# Side-chain swaps in a minibinder against a C_GCAxxG_C_C family protein

The binder covers a patch of helices and connecting loops near the C-terminal end of its target, a C_GCAxxG_C_C family protein from the Terrabacteria group. This surface mixes hydrophobic side chains with charged ones and stretches of exposed backbone. Every structure and outcome described here is computed, and none has been measured.

The target sequence, possibly one domain of the full protein: MSKVQEAVVCFNESFSCSQAVFSTYATQFGLDKETAFRVSASFGGGMARMGDTCGAVTGAFMVIGLKYGKTRAEDEDSKERTFQVVQEFVSRFRECNGSIICRDLLGCDISTKDGAKKAKEHNLFNTICPNLVKNSAQLLEEILNL

The starting binder, 70 residues long: QKIELSEEEEKKFEKDPGYMNFALAYLLIPEDSAKYAKKFYERQSEIKGISVEEAEAEFKEYYDILKKNQ

The two are predicted to dock like this:
Amino acid sequence: MSKVQEAVVCFNESFSCSQAVFSTYATQFGLDKETAFRVSASFGGGMARMGDTCGAVTGAFMVIGLKYGKTRAEDEDSKERTFQVVQEFVSRFRECNGSIICRDLLGCDISTKDGAKKAKEHNLFNTICPNLVKNSAQLLEEILNL
Amino acid sequence: QKIELSEEEEKKFEKDPGYMNFALAYLLIPEDSAKYAKKFYERQSEIKGISVEEAEAEFKEYYDILKKNQ
Repeated sequence: MSKVQEAVVCFNESFSCSQAVFSTYATQFGLDKETAFRVSASFGGGMARMGDTCGAVTGAFMVIGLKYGKTRAEDEDSKERTFQVVQEFVSRFRECNGSIICRDLLGCDISTKDGAKKAKEHNLFNTICPNLVKNSAQLLEEILNL
Repeated sequence: QKIELSEEEEKKFEKDPGYMNFALAYLLIPEDSAKYAKKFYERQSEIKGISVEEAEAEFKEYYDILKKNQ
């Protein structure tokens, strides 16, 4: 069963994009949900409101790392596979959305006081970001065969 | 802001979330989004292999749908 809607519901419950994407898929790889929330917490708002890489994207990177990431220093095959899967995800996310960068995706720079205020006042996080979470989750399931 | 779309309009938007999301941004915060618009059209032009003018025209289709249904 697809968990795309579960990820969107998680975001709508006021968790960050990164928490919503990562926590939804992390348990399949043996990571408890509370730890998944904590690990991904710093990546919301394009990495702590810097407006950089979208949290839906960094959340996906962490899922990819759980599936493919090396745990032994000499495991170059796992490192190469992880990077290739990340690059495929990014390529497809850009095709779908035009960018992976929060400020490009929102049309404003939330790292500034004015941009953050406008994003909140005009409800961008509740209108645009759920679509990004949905698309990220869809791509993850397709690319990782989840 | 709740924008209700017909079934046909939803299918169109599902095919291009990039145009959909930027159209939402443009509808909600037009002055700020305008600063990103040229960059957005250039990225769409590169991704889709179309001219910047064609990307802007395609974007306008999504924007007009949202504006009509707001």

On the binder's second helix, P17 and G18 meet target C96, M20 and N21 meet target N131, and L28 rests against target L124 and T127. After a loop containing I29, the third helix places S33 and Y36 by target G107, while D32 pairs with target K118, and K39 and R43 with target D104. Each step modifies the running best, which is initially this design.

1. Computationally, the binder carrying S33L binds far less well than the running best. S33, on the third helix, makes a backbone-to-backbone hydrogen bond with target G107, and with leucine there the binder has no reliable placement. Such a bond brings the two main chains close together, so a bulky side chain probably lacks room.

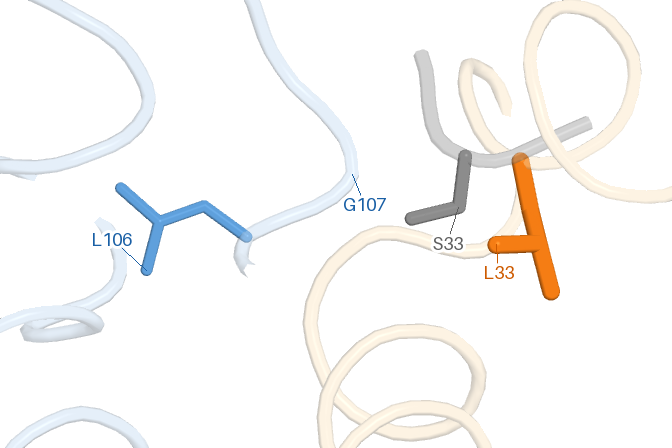
S33L beside target L106 and G107, with the old side chain in gray, the new one in orange and target residues in blue. These views use one predicted model apiece and draw its polar contacts as dashes; only those that persist from model to model count as bonds in the text.

2. The L28P variant's predicted grip on the target is much looser than before. L28 lies against target L124 and T127 and hydrogen-bonds through its backbone to target H122, whereas the variant cannot be positioned with any certainty. Proline offers less hydrophobic surface and may also distort the end of the second helix.

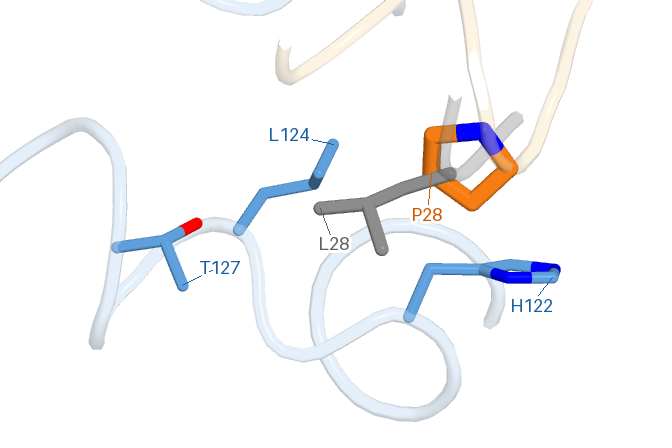
L28P with target H122, L124 and T127.

3. I29S: a far worse binder, by prediction. From the binder's loop, I29 touches target C108, H122 and L124. The serine variant gives no trustworthy complex, perhaps because its side chain is too short to cover that patch.

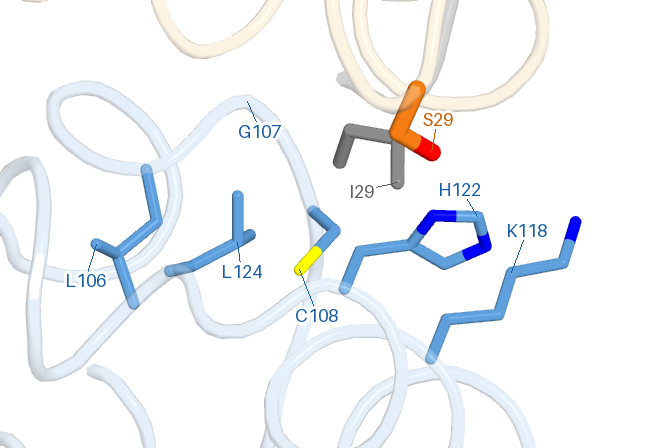
I29S, overlaid on the earlier design's pose, near target C108, H122 and L124.

4. With I29G, computed binding compares very unfavorably with the running best. Glycine removes the whole side chain that met target C108, H122 and L124, and the binding mode becomes uncertain. Lost packing is again a likely cause, possibly compounded by a floppier loop.

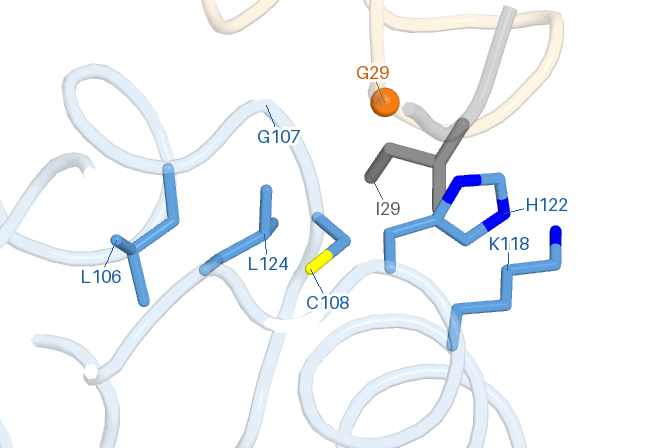
I29G with target C108, H122 and L124.

5. With P17G and S33G together, the modelled grip is looser than before. P17 sat against target C96 and S33 bonded to the backbone of target G107, but the new arrangement is too uncertain to show what survives. Glycine tends to destabilize helices, and both positions are helical, so either swap or both could be responsible.

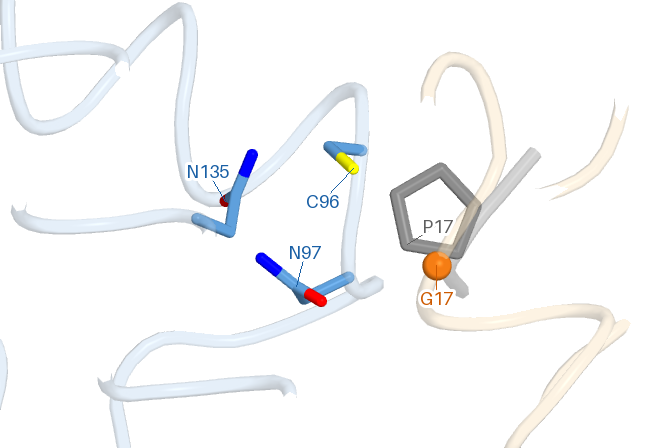
P17G near target C96, N97 and N135.

6. P17K: a worse binder in the prediction. The proline's contact with target C96 gives way to a complex with no dependable geometry. A long, charged lysine may be poorly suited to a spot where a nonpolar ring was lying against cysteine.

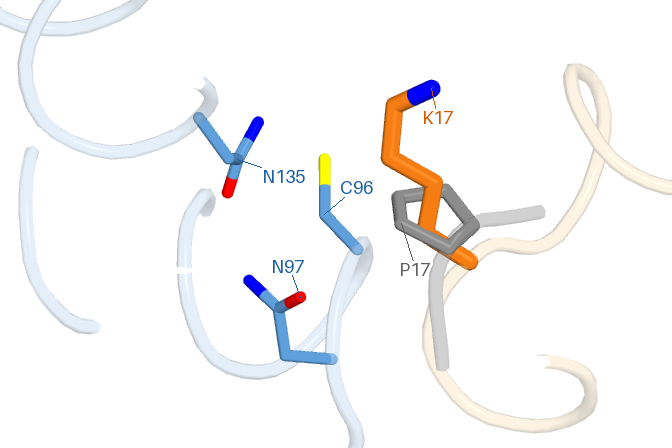
P17K near target C96, N97 and N135.

7. The binder carrying Q1L and G18S is predicted to bind less well than the running best. Q1 only grazes target N123 and T127, while G18 forms a main-chain hydrogen bond with the backbone of target C96. The variant has no convincing placement. Serine might crowd that close approach, although the two swaps cannot be separated here. The starting design remains the running best.

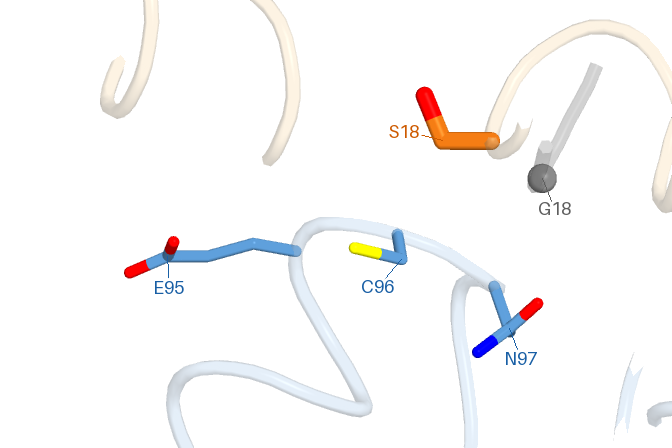
G18S beside target E95, C96 and N97.

8. The I29N variant's predicted grip is tighter than before, and it becomes the running best. N29 keeps the contacts with target H122 and L124 but gives up target C108. Elsewhere, binder L24 now meets target T127, and Y36 reaches target D104. Binder E31 gains a salt bridge to target K118, while D32 loses its packing against that lysine. Set beside serine and glycine, this suggests that position 29 needs some bulk but can be polar, and the benefit may come from how its neighbors settle.

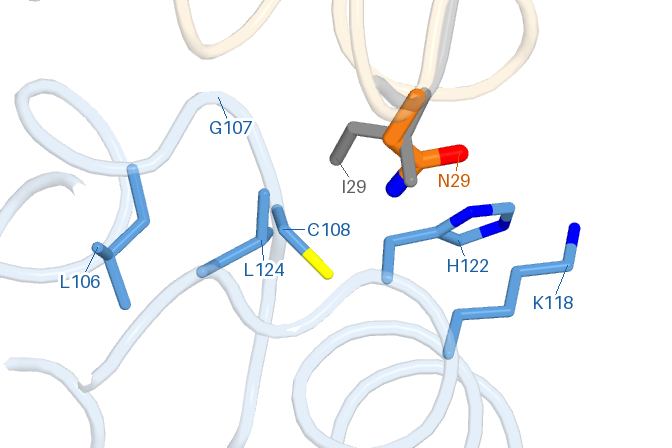
I29N with target C108, K118, H122 and L124.

9. N21R with N29E: a much worse binder, as modelled. N21 fits against target I128 and N131 and hydrogen-bonds to the latter, while N29 covers target H122 and L124. With both neutral amides replaced by longer, charged side chains, no clear binding mode emerges. Size or charge could be the trouble at either site.

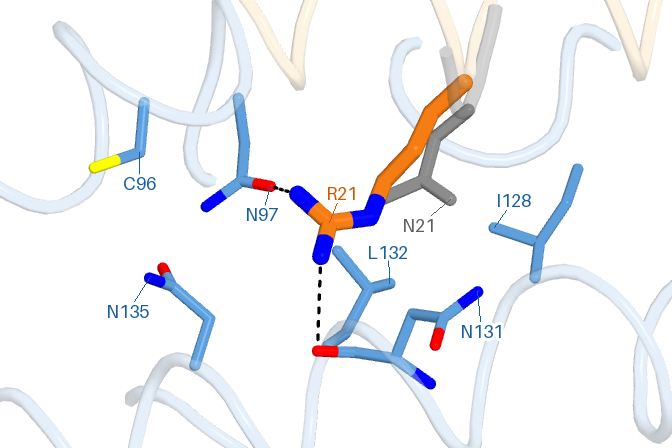
N21R among target I128, N131, L132 and N135.

10. Computationally, the binder with K39A and I47V compares unfavorably with the running best. K39 had a salt bridge to target D104, and alanine makes no lasting contact. I47 spanned target E95 and G98, but the shorter valine reaches only E95. Binder R43 picks up target G98, apparently without making up the difference. Both swaps remove contacts, so the cost cannot be assigned to just one.

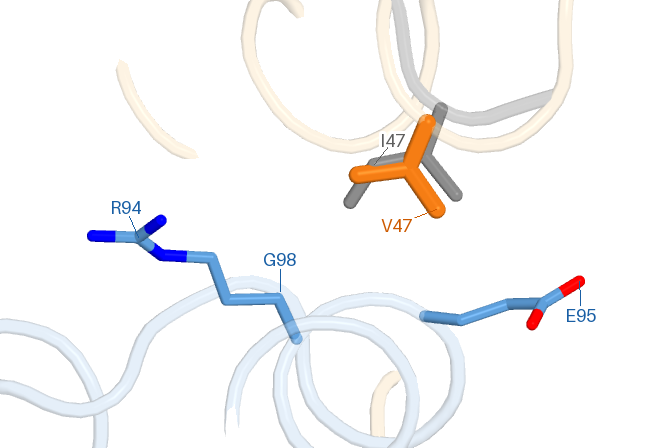
I47V beside target R94, E95 and G98.

11. The S33A variant is expected to hold the target more tightly than before, and the swap joins I29N in the running best. A33 makes the same backbone hydrogen bond to target G107, so the contacts do not explain the gain. Alanine is small, unlike leucine, and favors a helix more than serine or glycine does, which may steady this close approach.

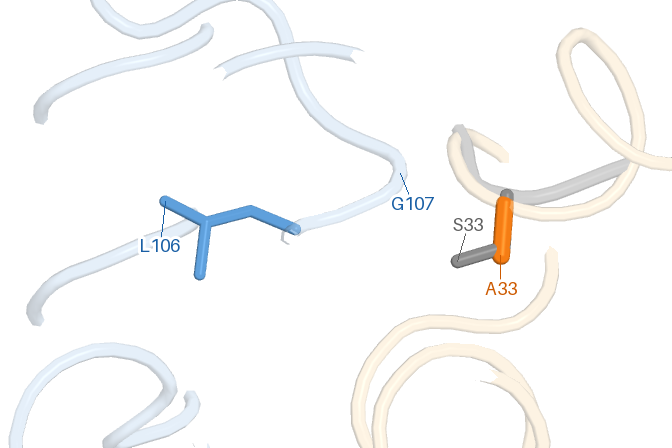
S33A beside target L106 and G107.

12. F22V: predicted binding is far worse. F22, on the second helix, only brushes target D104 and G107, yet the valine variant has no reliable position on the target. Those slight contacts hardly account for the loss. The ring may instead support the binder's own fold, holding the interface helices in place.

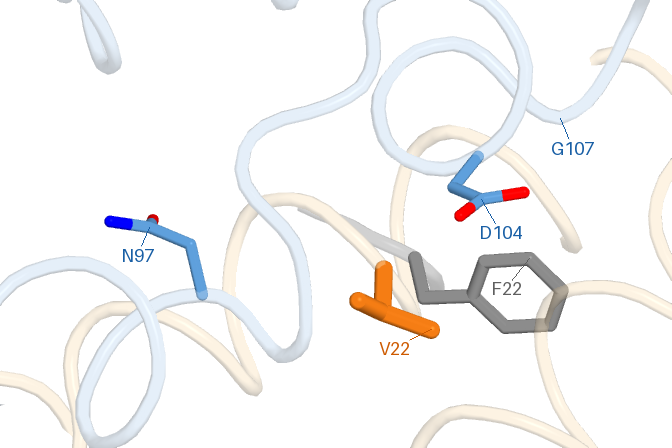
F22V with target N97, D104 and G107.

13. The binder carrying F22Q is computed to bind much less well than the running best. Again a glancing contact with target D104 and G107 gives way to an ill-defined complex. Since neither a small hydrophobic residue nor a flexible polar one substitutes, the large aromatic ring itself probably matters.

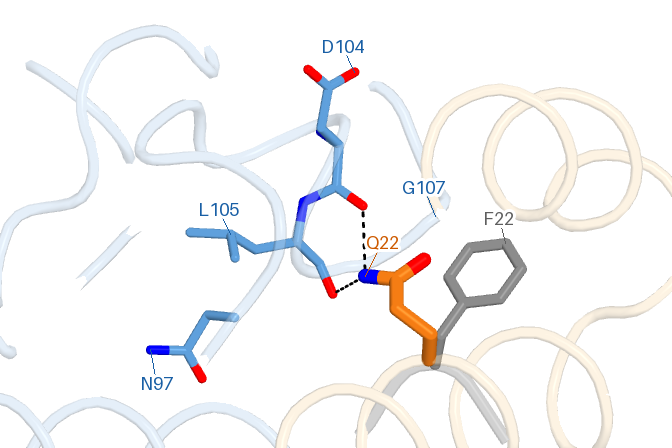
F22Q with target N97, D104, L105 and G107.

14. The Y36N variant's modelled grip is far looser than before. From the third helix, Y36 spreads across target R103, D104, G107 and C108, and with asparagine the binder cannot be placed credibly. A short amide presumably cannot replace a broad ring that spans both the target's helix and the adjoining loop.

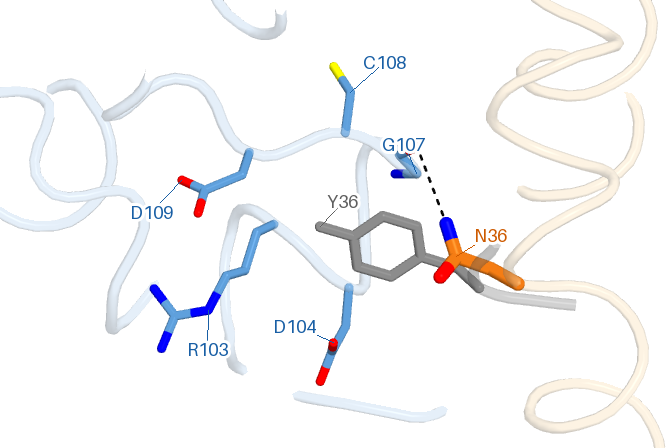
Y36N with target R103, D104, G107 and C108.

15. Q1N: essentially no change in predicted binding, so the running best keeps Q1. Neither residue makes a persistent contact with the target, as is common at a chain terminus. That makes G18S the likelier suspect in step 7, though leucine at position 1 is untested on its own.

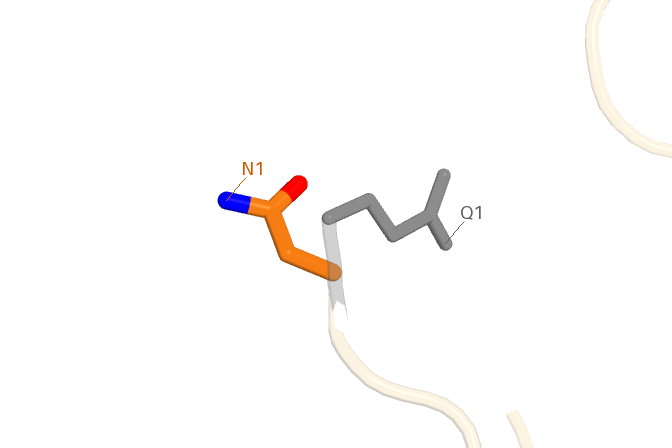
Q1N, with no target residue close enough to be drawn.

16. Computationally, the binder carrying P17I and M20H compares favorably with the running best, and both swaps are kept. I17 retains the contact with target C96 and adds target N135, while H20 only skims target N131, against which methionine had rested. Binder N21 gains a hydrogen bond to the backbone of target I128, and R43 now touches target S99. Isoleucine may supply nonpolar packing that glycine and lysine could not, but histidine could equally help by making room for N21, so the credit belongs to the pair.

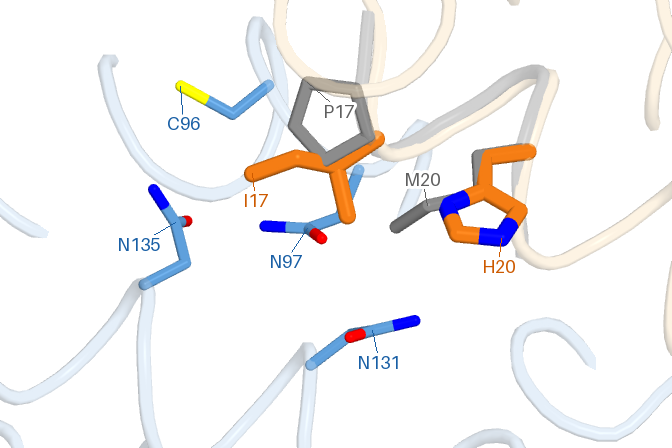
P17I and M20H with target C96, N97, N131 and N135.

The best design overall carries P17I, M20H, I29N and S33A. It is predicted to bind far better than the starting design, and its interface is modelled with confidence.

Its sequence: QKIELSEEEEKKFEKDIGYHNFALAYLLNPEDAAKYAKKFYERQSEIKGISVEEAEAEFKEYYDILKKNQ

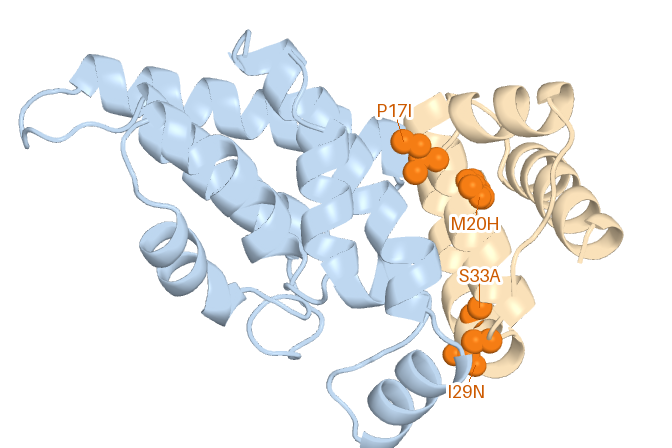
The whole final complex, with the target in pale blue, the binder in pale orange and the side chains that differ from the start as orange spheres.

Against this target, the predictions favor a binder that approaches exposed backbone with small residues: glycine at binder position 18, opposite target C96, and alanine at 33, opposite target G107. They favor substantial packing around those points, with leucine at 28 on target L124 and T127, tyrosine at 36 across target R103, D104, G107 and C108, and a medium-sized neutral residue at 29, where asparagine does best among those tried. Phenylalanine at 22 is worth keeping despite its slight contact with the target.

The support for G18 comes only from a paired swap, as does that for I17 with H20, for N21 against target I128 and N131, and for K39 and I47 on the third helix. There, K39 and the untested R43 supply positive charge to target D104, while the acidic E31 and D32, also untested, pair with target K118. The predictions disfavor bulk at binder position 33, proline at 28, lysine at 17, very small residues at 29, and loss of the aromatic ring at either 22 or 36.